Client: Which surface does this 66-residue minibinder cover? The target is a UspA domain-containing protein from a Candidatus Rokubacteria bacterium.

Target: MWISGASRPSSSRACSPSSGSSDSVSHPFSPAVSHGWRWLIAKRILVPLSRRERTEAVLPMVADAAWSAGSTLRLFHVAPFPQMRTGPDGRVIAYVDQETDRREAESQEYLREVEARLDGVAVELRVQFGDPAHEIALEAEAFGADLIAMVTPKPRWLGPRLLGKVARRVLRRATAPVMLLRA

Starting binder: MKKLIVIFFFKAKKPEEKKEEAKEMFPYFKDIFLRFLRRRGLSPSKLSPRFFNYGGSFIFEFEIDQ

Predicted structure:
Amino acid sequence: MWISGASRPSSSRACSPSSGSSDSVSHPFSPAVSHGWRWLIAKRILVPLSRRERTEAVLPMVADAAWSAGSTLRLFHVAPFPQMRTGPDGRVIAYVDQETDRREAESQEYLREVEARLDGVAVELRVQFGDPAHEIALEAEAFGADLIAMVTPKPRWLGPRLLGKVARRVLRRATAPVMLLRA
Amino acid sequence: MKKLIVIFFFKAKKPEEKKEEAKEMFPYFKDIFLRFLRRRGLSPSKLSPRFFNYGGSFIFEFEIDQ
């Protein structure tokens, strides 16, 4: 007998089985996990970048992590020390201070291009001159980095465990954890 | 087929507690990796965490096919 009134289970819906399910699911996981996650999640992530080494491949992963945790990313580029440039006739084409300014401006523009692709994430930009592994380790300490996130090359003919020179040197110097993407 | 390999390195603060420190850190590195996969619509069908002693550090290695 299928009368519309025969399906009157709507009146038996007065009890709240959903509240029972919510109670079992609402067991105090959220508050305790939330405060535990904050001190264990990387809050200050140093991201070494270079235009020439496909280092930007790490960005989607660190951006997701930073978005989730409210982290600050410091995008960090190490440029080589500038040298004075002379022409074939010995005349100075660019003095060291002019070349330094040019390289810093180029590096800042590069980092701003990367920053523009990182919506909704707190980002700081930093340029330094020197040896990459040395400067990365120093910057991690100065920034108080909880994580260093970088790319290491994937050698096609040397096997899967060979790390790039910069990555190996950073691992030796740095005290913060290091996330390496092999690209 | 292309493999995406993410490696996490850390130095234990107390060498005698390396295993316990690794257990504490593993869920957070795993969460970073899983969130990345989810946003890209990838399945973690080959999530194979491994522990290596490399220069006094433990290594977590994750791998997916892409």

Consultant: A largely hydrophobic one. The binder's first strand pairs with the target's strand at Val178 to Arg182, while its first helix covers the target's Pro60 to Ser68. All structures and binding effects here are computed, not measured, and may be mistaken.

Client: Binder Lys11 hydrogen-bonds to the backbone of target Leu171, Arg172 and Ala174, and binder Phe36 rests on Pro60 and Met61. How would Lys11Trp with Phe36Asn change the interaction?

Consultant: It is predicted to weaken it, leaving no reliable pose. Losing either the lysine's bonds or the ring's hydrophobic cover could be responsible.

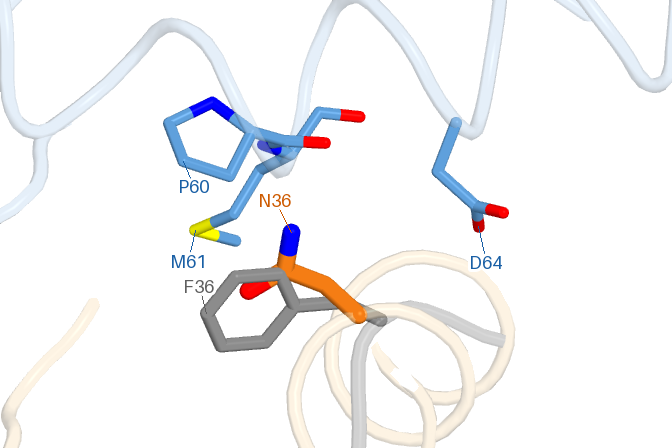
Phe36Asn near target Pro60, Met61 and Asp64, with the old side chain gray, the new orange and the target's residues blue. Throughout, dashed lines are the polar contacts of just the one model drawn; the description keeps to bonds found in a majority of the models.

Client: Binder Met25 touches target Pro177. Does Met25Asn push affinity up or down?

Consultant: Down, in the prediction, and the placement becomes uncertain. Short, polar asparagine probably covers proline poorly.

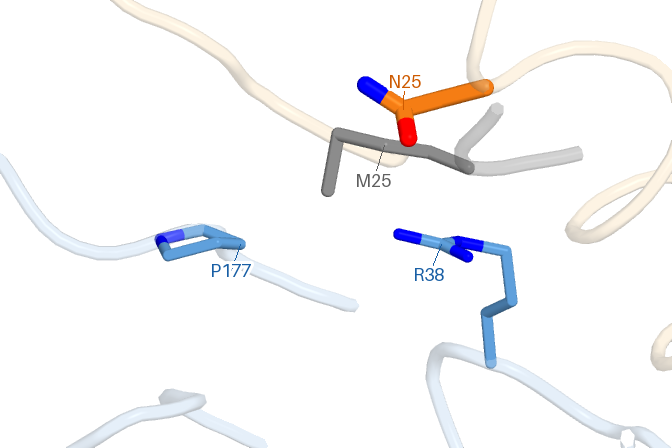
Met25Asn near target Arg38 and Pro177.

Client: Binder Phe29 grazes target Leu147 and Pro177, while Phe33 contacts Met61. Does the Phe29His, Phe33Leu mutant hold on as well?

Consultant: No, it is expected to hold far less well, with no dependable pose. Histidine may be too polar here, but the edits' effects can't be separated.

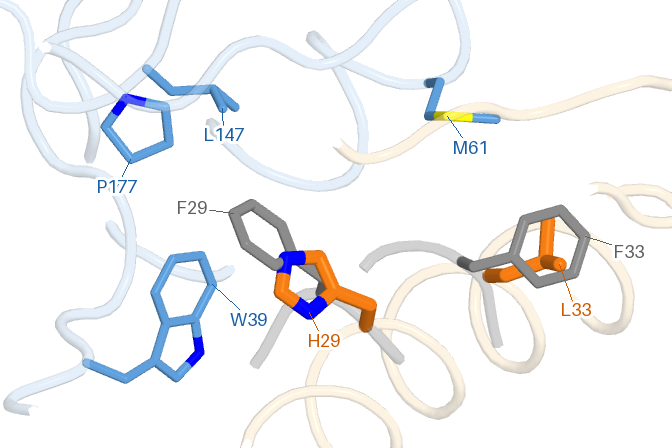
Phe29His and Phe33Leu near target Trp39, Met61, Leu147 and Pro177.

Client: Binder Phe9 nestles among target Leu163, Leu171 and Leu180, its backbone bonded to Val178. Would Phe9Glu make binding worse or better?

Consultant: Far worse, by prediction, and no convincing complex emerges. Burying a charge among three leucines is likely costly.

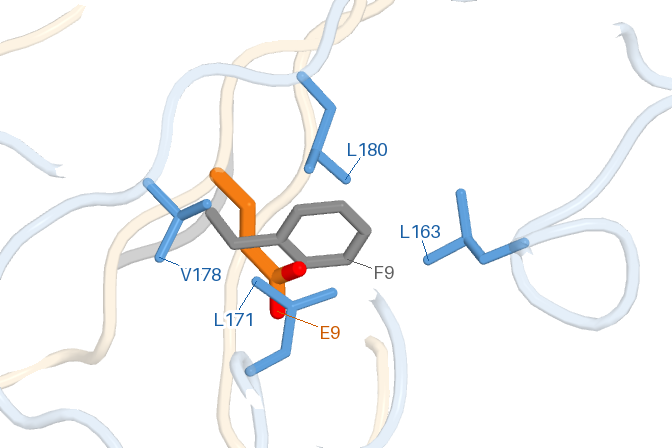
Phe9Glu near target Leu163, Leu171, Val178 and Leu180.

Client: Binder Ile32 sits on target Met61 and Ala65, and Arg40 on Pro60. Would I regret ordering Ile32Tyr with Arg40Thr?

Consultant: Probably; computed binding gets worse and the pose is doubtful. Tyrosine may crowd the helix, or threonine may lack arginine's reach and charge.

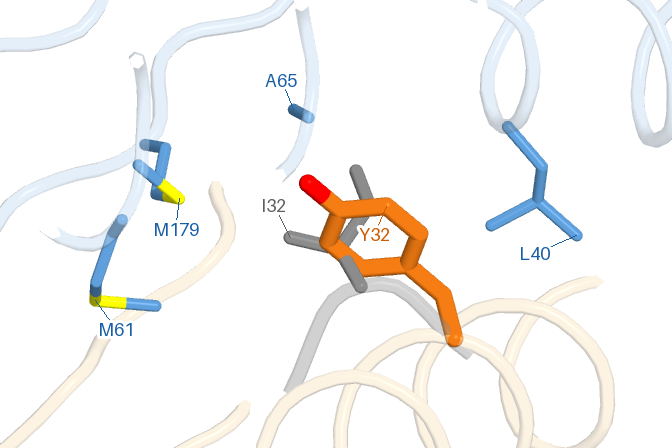
Ile32Tyr near target Leu40, Met61, Ala65 and Met179.

Client: Back at binder Phe9, among the target's leucines, what would Phe9Tyr do?

Consultant: It likely wouldn't change predicted binding. The pose shifts, and tyrosine keeps Leu171 and the Val178 backbone bond but loses Leu163 and Leu180. An uncharged ring seems enough to be tolerated.

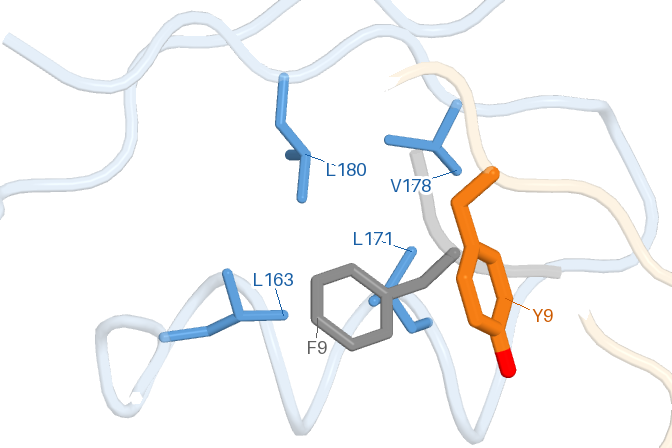
Phe9Tyr near target Leu163, Leu171, Val178 and Leu180.

Client: Binder Val6 meets target Met61 and Met179, and Phe36 covers Pro60 and Met61. I'd welcome your opinion on Val6Asp with Phe36Lys: affinity up or down?

Consultant: Sharply down, as modelled, without a trustworthy pose. Both edits put charge against hydrophobic side chains, so either might be to blame.

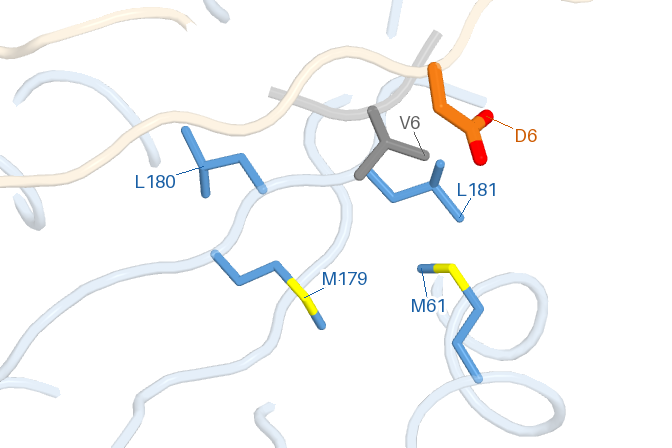
Val6Asp near target Met61, Met179, Leu180 and Leu181.

Client: Binder Phe8 lies against target Met179. Does the Phe8His mutant keep its grip?

Consultant: No, its predicted hold is weaker and its position unclear. A smaller, more polar ring presumably suits methionine less.

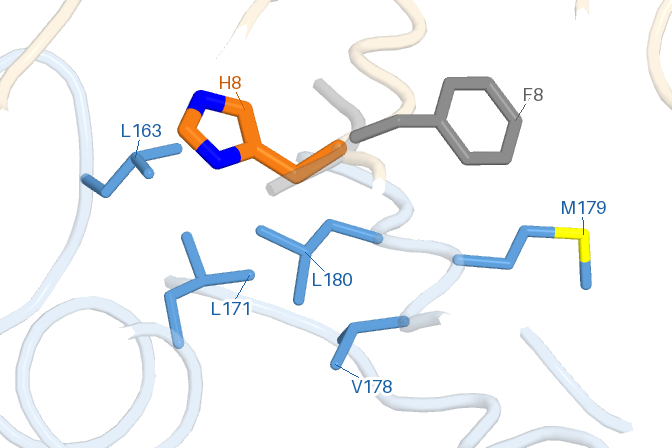
Phe8His near target Leu163, Leu171 and Val178 to Leu180.

Client: Binder Arg40 leans on target Pro60. Hypothetically, is Arg40Phe alone worse or better?

Consultant: Much worse, according to the prediction, with no settled pose. The proline contact doesn't explain that, though losing positive charge near target Asp64 might.

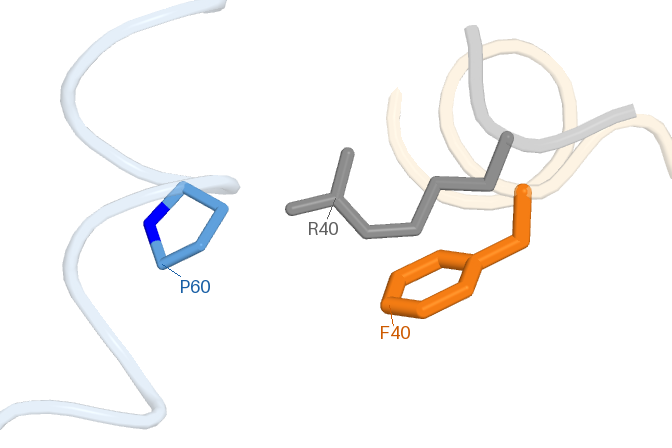
Arg40Phe beside target Pro60.

Client: Is Val6Tyr, where the binder's valine touches target Met61 and Met179, an order I'd regret?

Consultant: Probably, since modelled binding drops and no clear pose remains. Taken with the aspartate mutant, this suggests a snug space for something small and nonpolar.

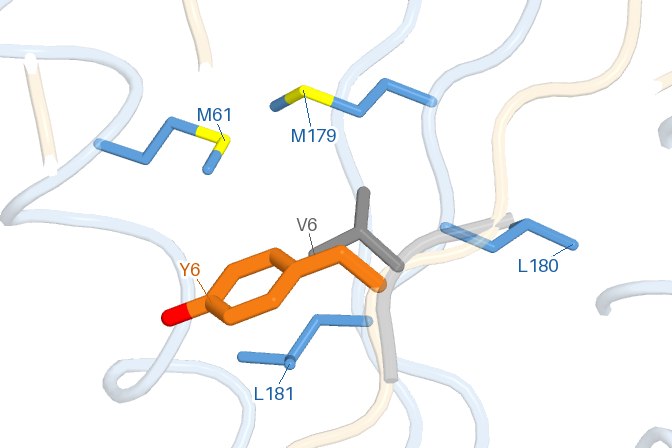
Val6Tyr near target Met61, Met179, Leu180 and Leu181.

Client: How would Phe36Arg alone, replacing the binder's ring over target Pro60 and Met61, affect the interaction?

Consultant: It is expected to weaken it greatly, and the docking is unreliable. Asparagine, lysine and arginine here all appear in weaker mutants, so this patch probably prefers a hydrophobic face.

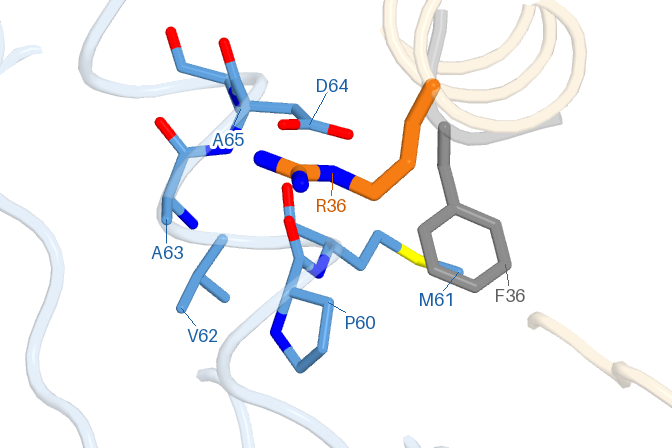
Phe36Arg laid onto the earlier design's pose, near target Pro60 to Ala65.

Client: Binder Ser57, on the third strand, has no consistent target contact. Which way does Ser57His move affinity?

Consultant: Up, by prediction, making this the running best. Histidine touches target Leu171 and hydrogen-bonds to its backbone, so the extra reach likely adds an anchor. The pose shifts, with binder Phe29 settling onto Pro177 and Ile32 leaving Met61.

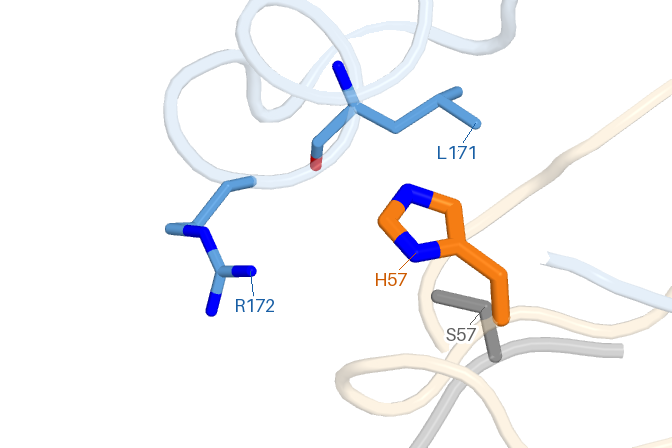
Ser57His near target Leu171 and Arg172.

Client: In that design, binder Ile7 shares a backbone bond with target Leu180, and Phe36 still covers Pro60 and Met61. With Ile7Leu and Phe36Tyr added, does it hold on as well?

Consultant: Yes, and even better in the prediction, so both edits join the running best. Leu7 keeps the bond and touches Arg182, and Tyr36 preserves the ring's contacts, though binder Lys11 loses its bond to Ala174. Either edit could supply the gain.

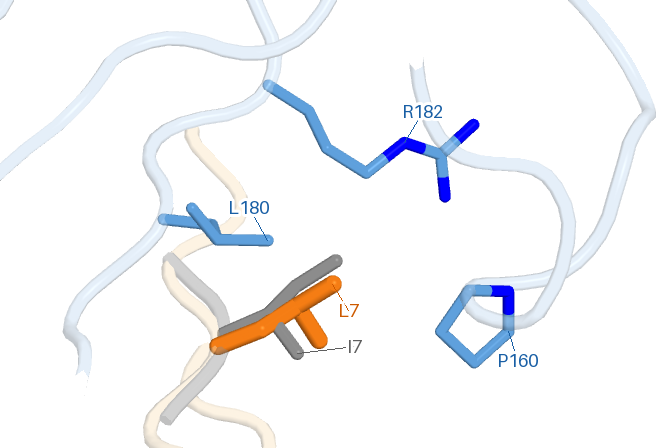
Ile7Leu near target Pro160, Leu180 and Arg182.

Client: Binder Phe33 now only brushes target Met61. Would adding Phe33Val make binding worse or better?

Consultant: Far better, as computed, and it becomes the running best. Valine makes no lasting target contact, but binder Ile32 now packs against Met61 and Ala65. Less bulk may let the helix seat closer. Leucine was smaller too, but it came with Phe29His in a different background.

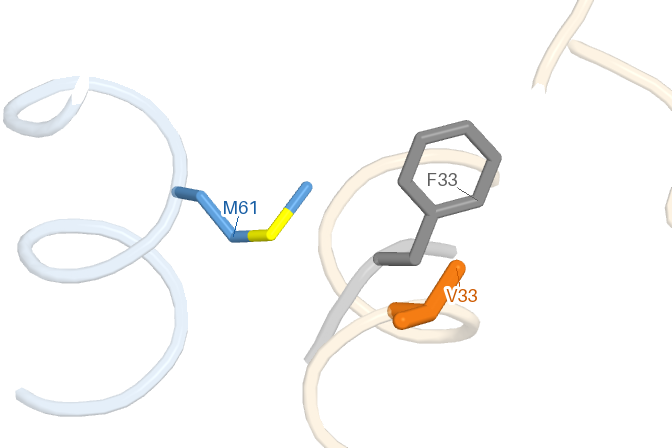
Phe33Val near target Met61.

Client: Binder Ile32 now contacts target Ala42, Met61 and Ala65, and Tyr36 covers Pro60 and Met61. Would I regret Ile32Gly with Tyr36Trp?

Consultant: Probably; predicted binding falls, so the running best stands. Gly32 only skims target Trp37, and Trp36 keeps just Met61. The pose shifts, restoring binder Lys11's bond to Ala174 but parting Tyr28 from Ile41, Phe29 from Pro177 and Arg35 from Ser68. Glycine may leave a cavity and loosen the helix, or tryptophan may be too bulky.

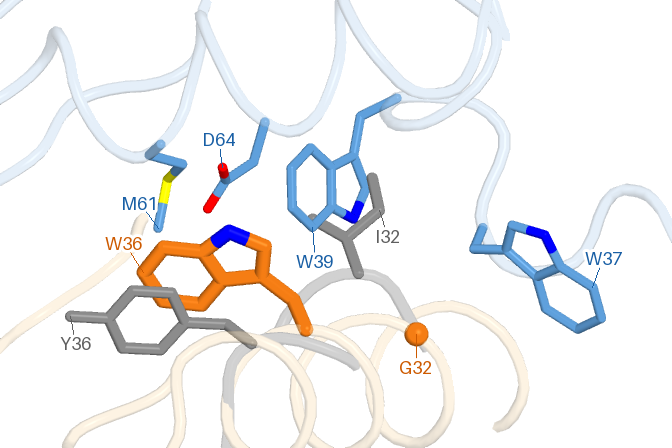
Ile32Gly and Tyr36Trp near target Trp37, Trp39, Met61 and Asp64, with the old binder laid onto the new pose.

Client: Which design is best overall?

Consultant: The one carrying Ile7Leu, Phe33Val, Phe36Tyr and Ser57His, predicted to bind far better than the start, with a confidently modelled interface.

Final binder: MKKLIVLFFFKAKKPEEKKEEAKEMFPYFKDIVLRYLRRRGLSPSKLSPRFFNYGGHFIFEFEIDQ

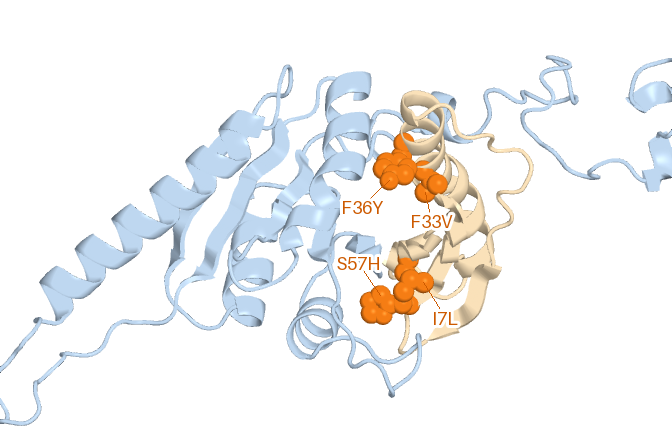
The final complex, target pale blue and binder pale orange, with side chains that differ from the start as orange spheres.

Client: So what does this target want from a binder?

Consultant: The predictions favor a strand whose positions 5, 7 and 9 make backbone bonds to target Arg182, Leu180 and Val178. That strand needs a small nonpolar side chain at 6, phenylalanine at 8 against Met179, and an aromatic ring at 9 for the leucines.

On the binder's helix, they favor hydrophobic residues at 25 and 29 near target Ile41, isoleucine at 32 and tyrosine or phenylalanine at 36 over Met61, and compact valine at 33. Arg39 and Arg40 form salt bridges to target Asp64 in the final model, and His57 anchors on Leu171.

They argue against charge on the hydrophobic patches, polar replacements at binder positions 8 and 25, and bulky rings at 6 and 40.